# A minibinder on the helical face of DinB

The surface covered by the binder is a mostly helical face of the damage-inducible protein DinB from Thalassospira, where aromatic side chains and methionines lie among charged residues. The 94-residue minibinder meets it mainly through its first and second helices.

Target sequence: MPGTSFFHQARNNAWSNHRLYGVCQKLTDDERNTKRTAFSSSILETLNHILTNDWYYLDALVGGGRGRDCLANEMPFTAIDKLAAAQRDTDMRLMAFCEQLNDKDAIRSVELIREEGSKTFETVADILSHLFVYQTHQRGQVHALLAVTGQAPPPLDDYHLEYDAPMPRIDFAALGRKGA

Starting binder: DEELLYMGIEIIVSHLEKNPNLTDEQVEEEVEFYWMFQSDEFGLSEESEEEVLDKFIEIFKKFKEERENLDDEEIEEKLEEIFEEIVDLIEEKQ

Structure prediction before any mutation:
Amino acid sequence: MPGTSFFHQARNNAWSNHRLYGVCQKLTDDERNTKRTAFSSSILETLNHILTNDWYYLDALVGGGRGRDCLANEMPFTAIDKLAAAQRDTDMRLMAFCEQLNDKDAIRSVELIREEGSKTFETVADILSHLFVYQTHQRGQVHALLAVTGQAPPPLDDYHLEYDAPMPRIDFAALGRKGA
Amino acid sequence: DEELLYMGIEIIVSHLEKNPNLTDEQVEEEVEFYWMFQSDEFGLSEESEEEVLDKFIEIFKKFKEERENLDDEEIEEKLEEIFEEIVDLIEEKQ
Repeated sequence: MPGTSFFHQARNNAWSNHRLYGVCQKLTDDERNTKRTAFSSSILETLNHILTNDWYYLDALVGGGRGRDCLANEMPFTAIDKLAAAQRDTDMRLMAFCEQLNDKDAIRSVELIREEGSKTFETVADILSHLFVYQTHQRGQVHALLAVTGQAPPPLDDYHLEYDAPMPRIDFAALGRKGA
Repeated sequence: DEELLYMGIEIIVSHLEKNPNLTDEQVEEEVEFYWMFQSDEFGLSEESEEEVLDKFIEIFKKFKEERENLDDEEIEEKLEEIFEEIVDLIEEKQ
């Protein structure tokens, strides 16, 4: 059931970003902008990179017509709260797309405009698979960068297992949202 | 901001349609996920967030019981009613 699997992955992606941003919002501006080596990205740069790549692929999936304009500004947000809100919006739209996905839609060919201006064609399923792997990889880089700040990275547990399904309640209680 | 709330409601409605055997506890978990994912956007107190959540859960448990008797058009009307009711409550608590 490809559509069901992608919806579950989109929910997990949204949850993972929610947890990660909750920690990143507690950092100082200096901590978010510090590069660890000459060849590495900052936390803020990595988070913006996640967002703009999500925009690029999601736009293509829904036929939005923006193409590489999604990628034109590498740092659309320098304020962490605005970046978090943009990621939340994007994650919700991705969940909505995947929830409506059926098997015929999953094999539909989607046009992607590449850096050199050429067009390539990929299935919906392959784009989503790439997106979720890419997201996980990029979040892993942010987790590693967090390890040397004053903030602990969030747990890596995901929302795929029934055993983990209560995790949102536990996280909300820890944040004081439920009757603190 | 209301757009994300509407999308969350749409997702829950569609999910319940596809999964008719969800328990009340599972419905609670779905509603909690989508409410808590976005509730910060509304600037509510913690107490008000809990009140909205409790109402949200009540509405969707009732929807779970009623939906078998609704056609697609009636479901769309119910979705709009749910959205309006929750928006009104959020505005009251702001």

Both the structures and the verdicts on binding come from computation, not measurement. Each candidate adds substitutions to the incumbent, the best design so far, and is compared with it. Since the substitutions come in groups, explanations for individual residues are inferences.

## Helix 2 and the surface around target Trp15

With F33R, E50L and L53A, the binder is expected to bind much less tightly. Binder Phe33, on helix 2, lies against target Arg11, Trp15 and Met95. Arginine trades these contacts for one with target Tyr159 and brings its positive charge near Arg11, probably a poor exchange. On helix 3, position 50 only grazes the target and position 53 has no persistent contact, before or after.

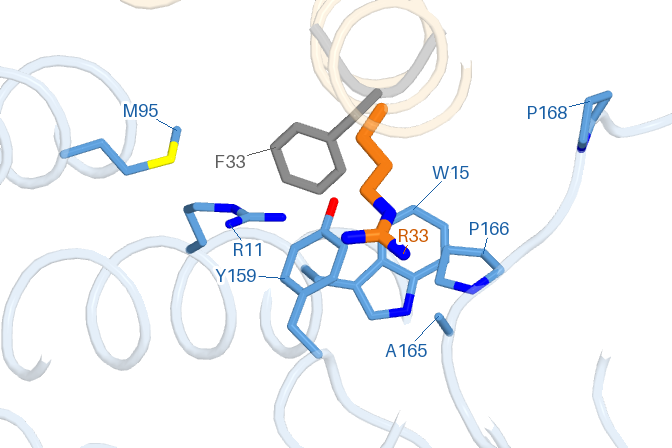
F33R near target Arg11, Trp15, Met95 and Tyr159, with the old side chain gray, the new one orange and target residues blue. In every panel, a dashed line is a polar contact in that particular model; the text follows the consensus of the predictions, so the two can differ.

The modeled complex suggests that E32K, F33K and E46N greatly loosen binding. The binder cannot be placed with confidence, so its new contacts are unknown. The substitutions remove the Phe33 ring and the salt bridge from binder Glu32 to target Arg169, and the lysines may be repelled by the target's arginines. Binder Glu46 is peripheral to begin with.

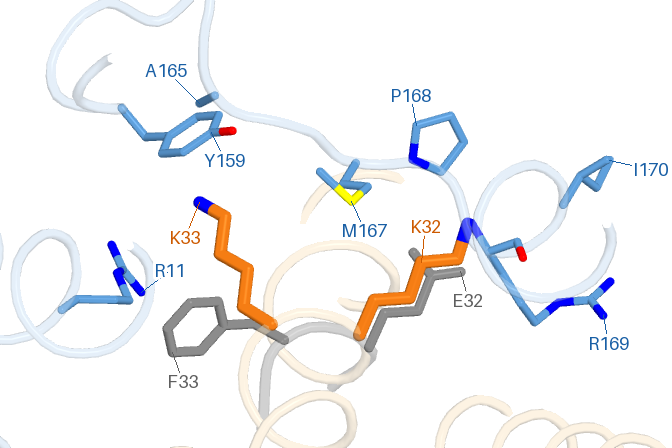
E32K and F33K near target Arg11, Tyr159 and Arg169.

G8A, E32A and F37L produce tighter predicted binding than the incumbent. On helix 1, Ala8 rests against target Met92, which glycine only brushes. Ala32 gives up the Arg169 salt bridge and touches target Phe172. Leu37 keeps the contacts with target Ala14 and His18 and the backbone hydrogen bond to Arg88, while shifting from Met92 and Met95 toward Trp15. The smaller hydrophobic side chain may fit this hollow better. All three substitutions carry forward.

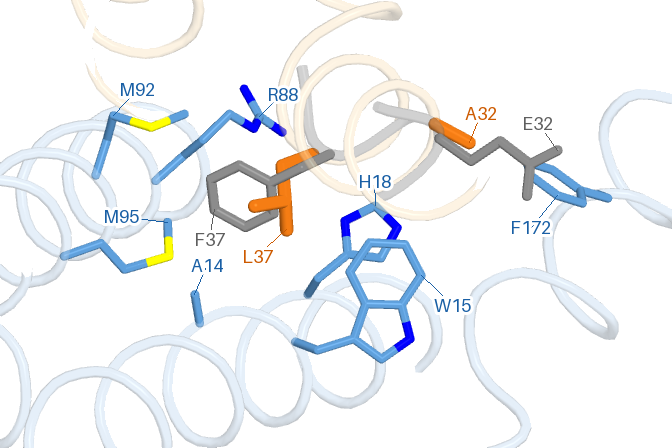
F37L and E32A with target Ala14, Trp15, His18, Arg88 and Phe172.

## The two helices around target Met92

With L4V, M7E and L37T, binding is expected to be much weaker, and no reliable arrangement of the complex emerges. In the incumbent, Leu4 and Met7 of helix 1 both cover target Met92, while Leu37 sits against Ala14, Trp15 and His18. Putting a charge at position 7 and a short, polar threonine at 37 plausibly strips away too much nonpolar contact.

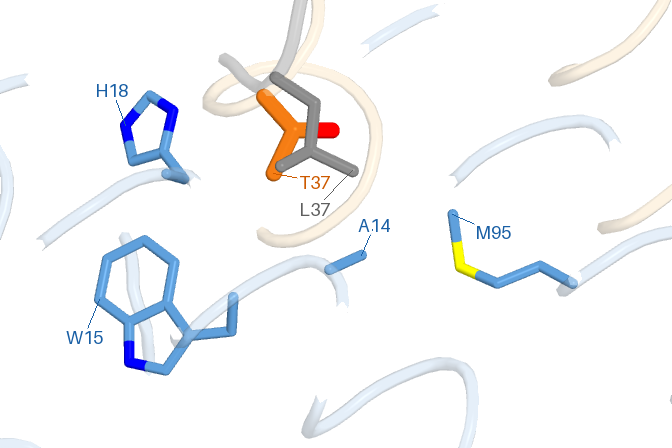
L37T beside target Ala14, Trp15, His18 and Met95.

The model suggests that H15F, K18Y and M36W loosen binding sharply. Binder Phe15 gains contact with target Phe7, but Tyr18 abandons the lysine's salt bridge and hydrogen bond to target Glu99 and touches Met1 instead. On helix 2, Trp36 keeps target Leu175 and reaches His18 but loses Trp15, Asp171 and Phe172. Binder Phe33 and Leu37 also lose some usual partners, suggesting that the added bulk displaces the helix.

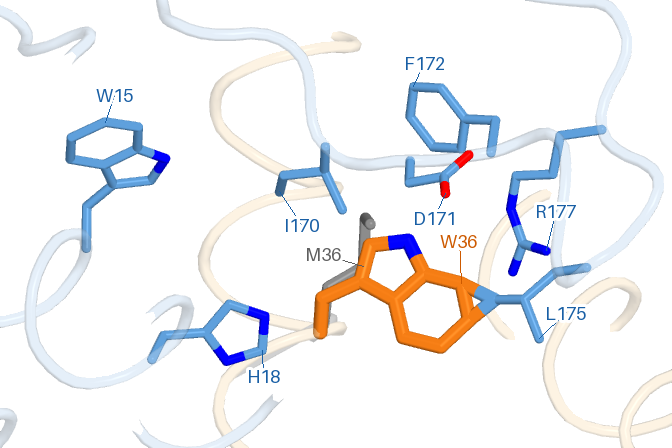
M36W among target Trp15, His18, Phe172 and Leu175.

L37D and Q38W produce far looser predicted binding. Binder Asp37 forms a hydrogen bond to target His18 and retains the backbone bond to Arg88, but no longer lies against Ala14 and Trp15. Trp38 covers target Arg88 and Met92, which glutamine scarcely reaches. These gains apparently cannot pay for placing a carboxylate in a largely hydrophobic hollow.

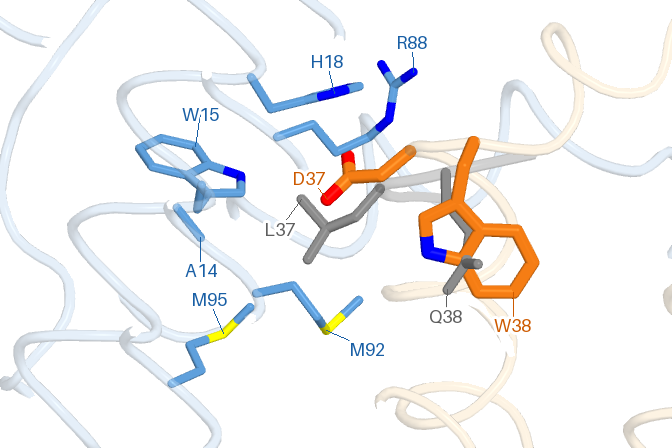
L37D and Q38W near target Trp15, His18, Arg88 and Met92.

## Helix 1 along target Phe7, Ala96 and Glu99

With I11N, E30V and L53N, the binder is expected to bind far less tightly. Binder Ile11 fills a nonpolar patch made by target Phe7, Met95 and Ala96, whereas asparagine offers only a hydrogen bond to the backbone of Met92. Val30 loses the salt bridge to target Arg11, and Asn53 loses contact with Arg177. Binder His15 engages target Phe7 and Glu99, but Glu3, Leu4 and Ser14 each lose an interaction, so helix 1 seems to sit differently.

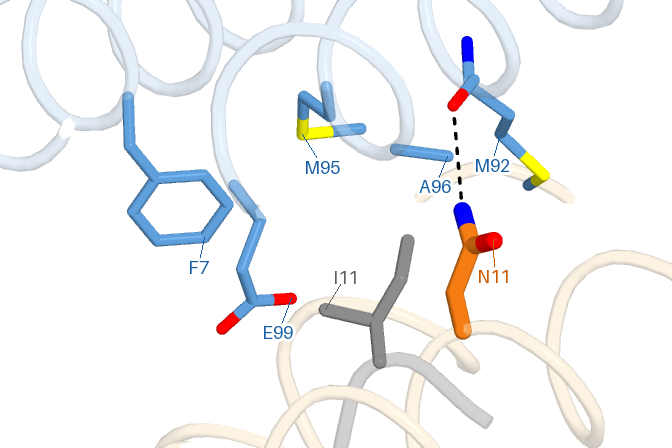
I11N with target Phe7, Met92, Met95 and Ala96.

The modeled complex suggests that I11E and E29D loosen binding. Binder Glu11 keeps only Ala96 of the nonpolar patch and puts a negative charge near target Glu99, whose salt bridge with binder Lys18 disappears. On helix 2, the shorter Asp29 still pairs with target Arg169 but no longer lies along it. As with asparagine, a polar side chain at position 11 is the likely liability.

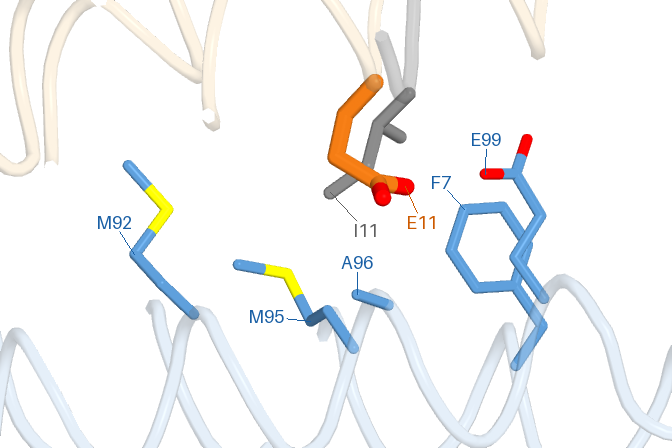
I11E near target Phe7, Met95, Ala96 and Glu99.

M7I and H15R produce tighter predicted binding than the incumbent. Binder Ile7 touches the same target residues as methionine, Met92 and Arg93, with a less flexible side chain. Arg15 extends along target Phe7 and Glu99, which histidine hardly reaches. That added contact may outweigh its proximity to the positively charged target Arg11. Both substitutions join the incumbent.

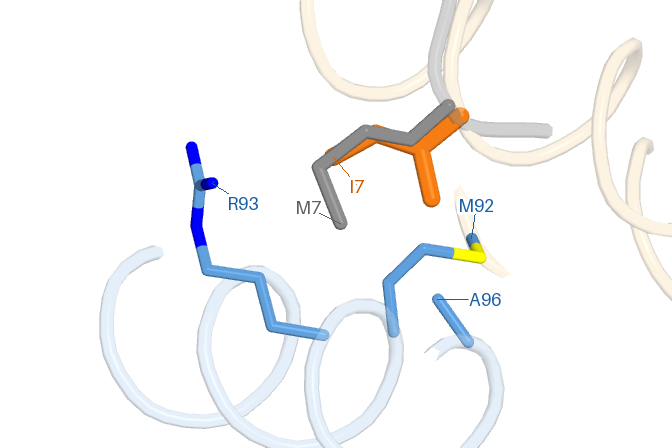
M7I beside target Met92, Arg93 and Ala96.

## From target Arg11 to Phe172 and Arg88

With R15Y and F33Y, the binder is expected to bind much more weakly. Binder Tyr15 keeps contact with target Phe7 and makes a backbone hydrogen bond with Glu99. Tyr33 still lies against target Arg11, Trp15 and Met95 and bonds to the Arg11 backbone, but loses Tyr159. Burying a hydroxyl may be costly, although these modest changes do not explain so large a drop.

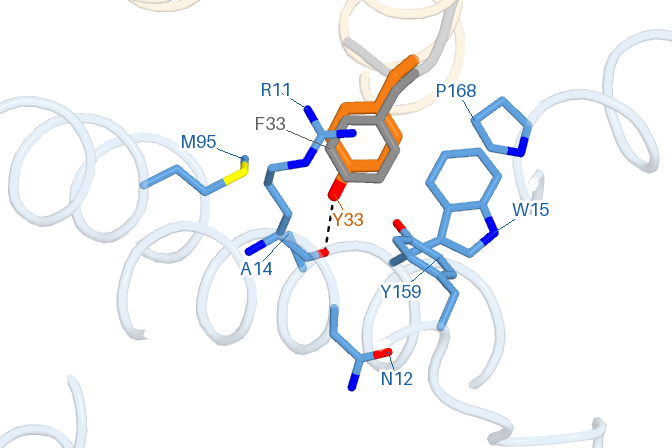
F33Y among target Arg11, Trp15, Met95 and Tyr159.

The model suggests that E30D and A32L loosen binding relative to the incumbent. Binder Glu30 forms a salt bridge with target Arg11, which the shorter aspartate can only graze. Ala32 has no lasting contact in this incumbent, and leucine adds contacts with target Phe172 and Arg177. The lost charge pair probably matters more than the added surface.

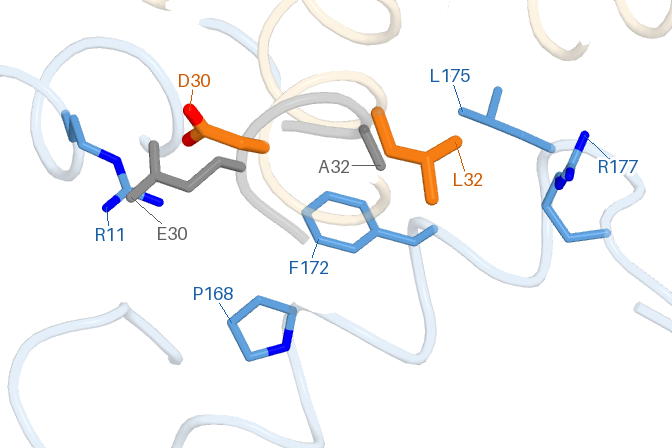
A32L and E30D with target Arg11, Phe172 and Arg177.

L4I and M36R produce roughly equivalent predicted binding, and the incumbent stays. Binder Ile4 retains target Asp89 and Met92 but loses Arg88. Arg36 keeps target Trp15 and Phe172 and exchanges Pro168 and Asp171 for Leu175, so its long aliphatic stem may stand in for methionine. Elsewhere, a new salt bridge from binder Asp40 to target Arg88 accompanies the loss of the contact between binder Phe33 and target Tyr159.

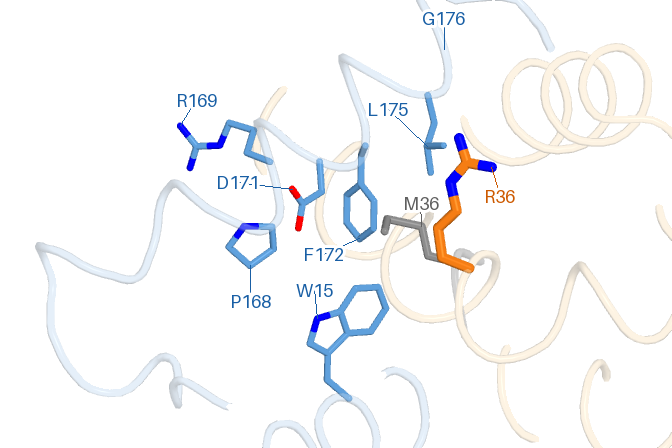
M36R near target Trp15, Asp171, Phe172 and Leu175.

With E3Y, E29A and E41L, the binder is expected to bind less tightly. Binder Tyr3 replaces a salt bridge to target Arg93 with a hydrogen bond and side-chain contact. Leu41 still touches target Arg88 but cannot pair with its charge, although binder Asp40 now does. Position 29, unengaged in this incumbent, only brushes target Ala165 as alanine. Removing acids opposite arginines is a plausible cost, as is the contact lost at binder Ile7 and Ala8.

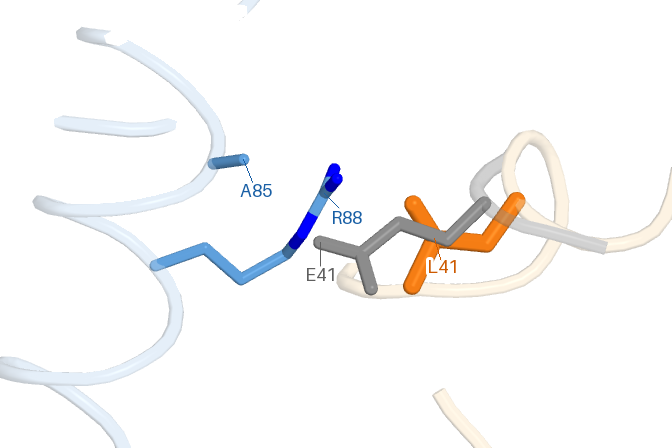
E41L beside target Ala85 and Arg88.

The modeled complex suggests that R15K, F33Y and Y34D greatly loosen binding. Binder Lys15 keeps target Phe7 and gains a salt bridge to Glu99. Tyr33, however, moves off target Met95 toward Pro168 and Phe172, and Asp34 all but loses the contact that tyrosine makes with Met95. Although binder Leu37 now reaches that methionine, withdrawing the aromatic rings from it probably hurts.

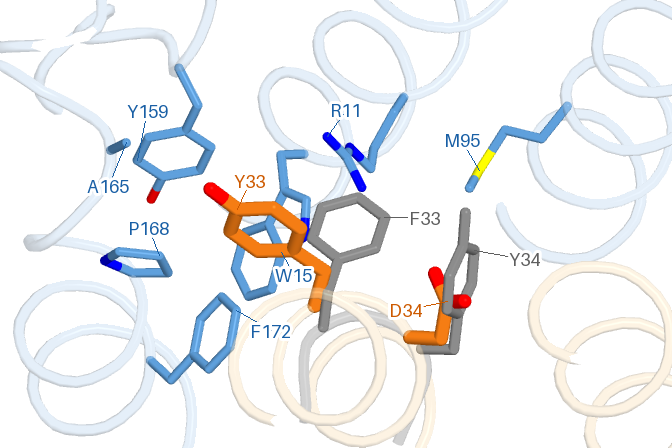
F33Y and Y34D near target Arg11, Trp15, Met95 and Phe172.

## The rim at target Asp89, Leu175 and Arg169

L4N, E17Q and M36L produce tighter predicted binding. Binder Asn4 hydrogen-bonds to target Asp89 while still touching Met92, which suits a site between charged and nonpolar surface. Leu36 leaves target Trp15, Pro168 and Asp171 and settles against the hydrophobic Phe172 and Leu175. Position 17 stays clear of the target. Binder Ala8 loses Met92, but Glu29 now lies along target Arg169 and Asp40 pairs with Arg88. This candidate becomes the incumbent.

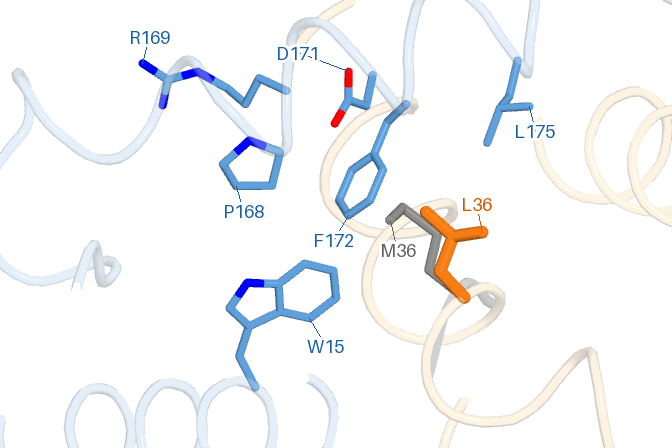
M36L with target Trp15, Phe172 and Leu175.

With E29N and W35M, the binder is expected to bind less tightly. Neutral Asn29 gives up the salt bridge to target Arg169 and touches Ala165 instead, while neither side chain at position 35 engages the target. Farther along helix 2, binder Leu37 and Asp40 lose their bonds to target Arg88. Glutamate at 29 may therefore help hold the helix in place.

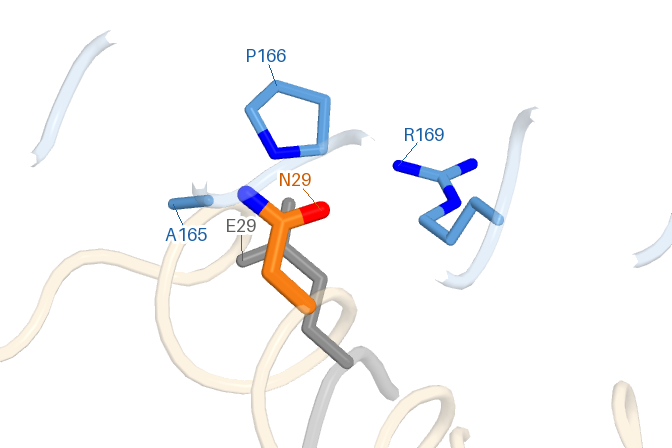
E29N near target Ala165, Pro166 and Arg169.

## The whole interface

The best design carries L4N, M7I, G8A, H15R, E17Q, E32A, M36L and F37L. It is predicted to bind far more tightly than the starting binder, with a confidently modeled interface.

Final binder: DEENLYIAIEIIVSRLQKNPNLTDEQVEEEVAFYWLLQSDEFGLSEESEEEVLDKFIEIFKKFKEERENLDDEEIEEKLEEIFEEIVDLIEEKQ

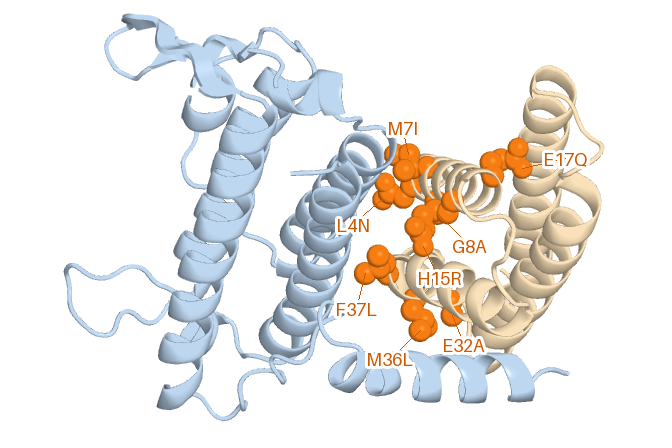
The final complex, with the target pale blue, the binder pale orange and side chains that differ from the start shown as orange spheres.

The predictions favor a hydrophobic center supplied by both helices. On helix 1, binder Ile7 covers target Met92, and Ile11 covers Phe7, Met95 and Ala96. On helix 2, Phe33 spans target Arg11, Trp15 and Met95, Tyr34 adds a ring against Met95, and Leu37 fits beside Ala14, Trp15 and His18. Position 36 is more tolerant, with leucine against target Phe172 and Leu175 in the best design.

Around this center, they favor polar side chains matched to the target. Binder Glu29 pairs with Arg169, Glu30 with Arg11, and Asp40 and Glu41 with Arg88. Binder Ser14, Arg15 and Lys18 gather around target Glu99, and Asn4 bonds to Asp89.

With the caution that no substitution is tested alone, the predictions argue against polar or charged replacements at binder positions 7, 11, 33 and 37, even tyrosine at 33. They also disfavor aspartate at 34, tryptophan at 36, and shortening or neutralizing the glutamates at 29 and 30.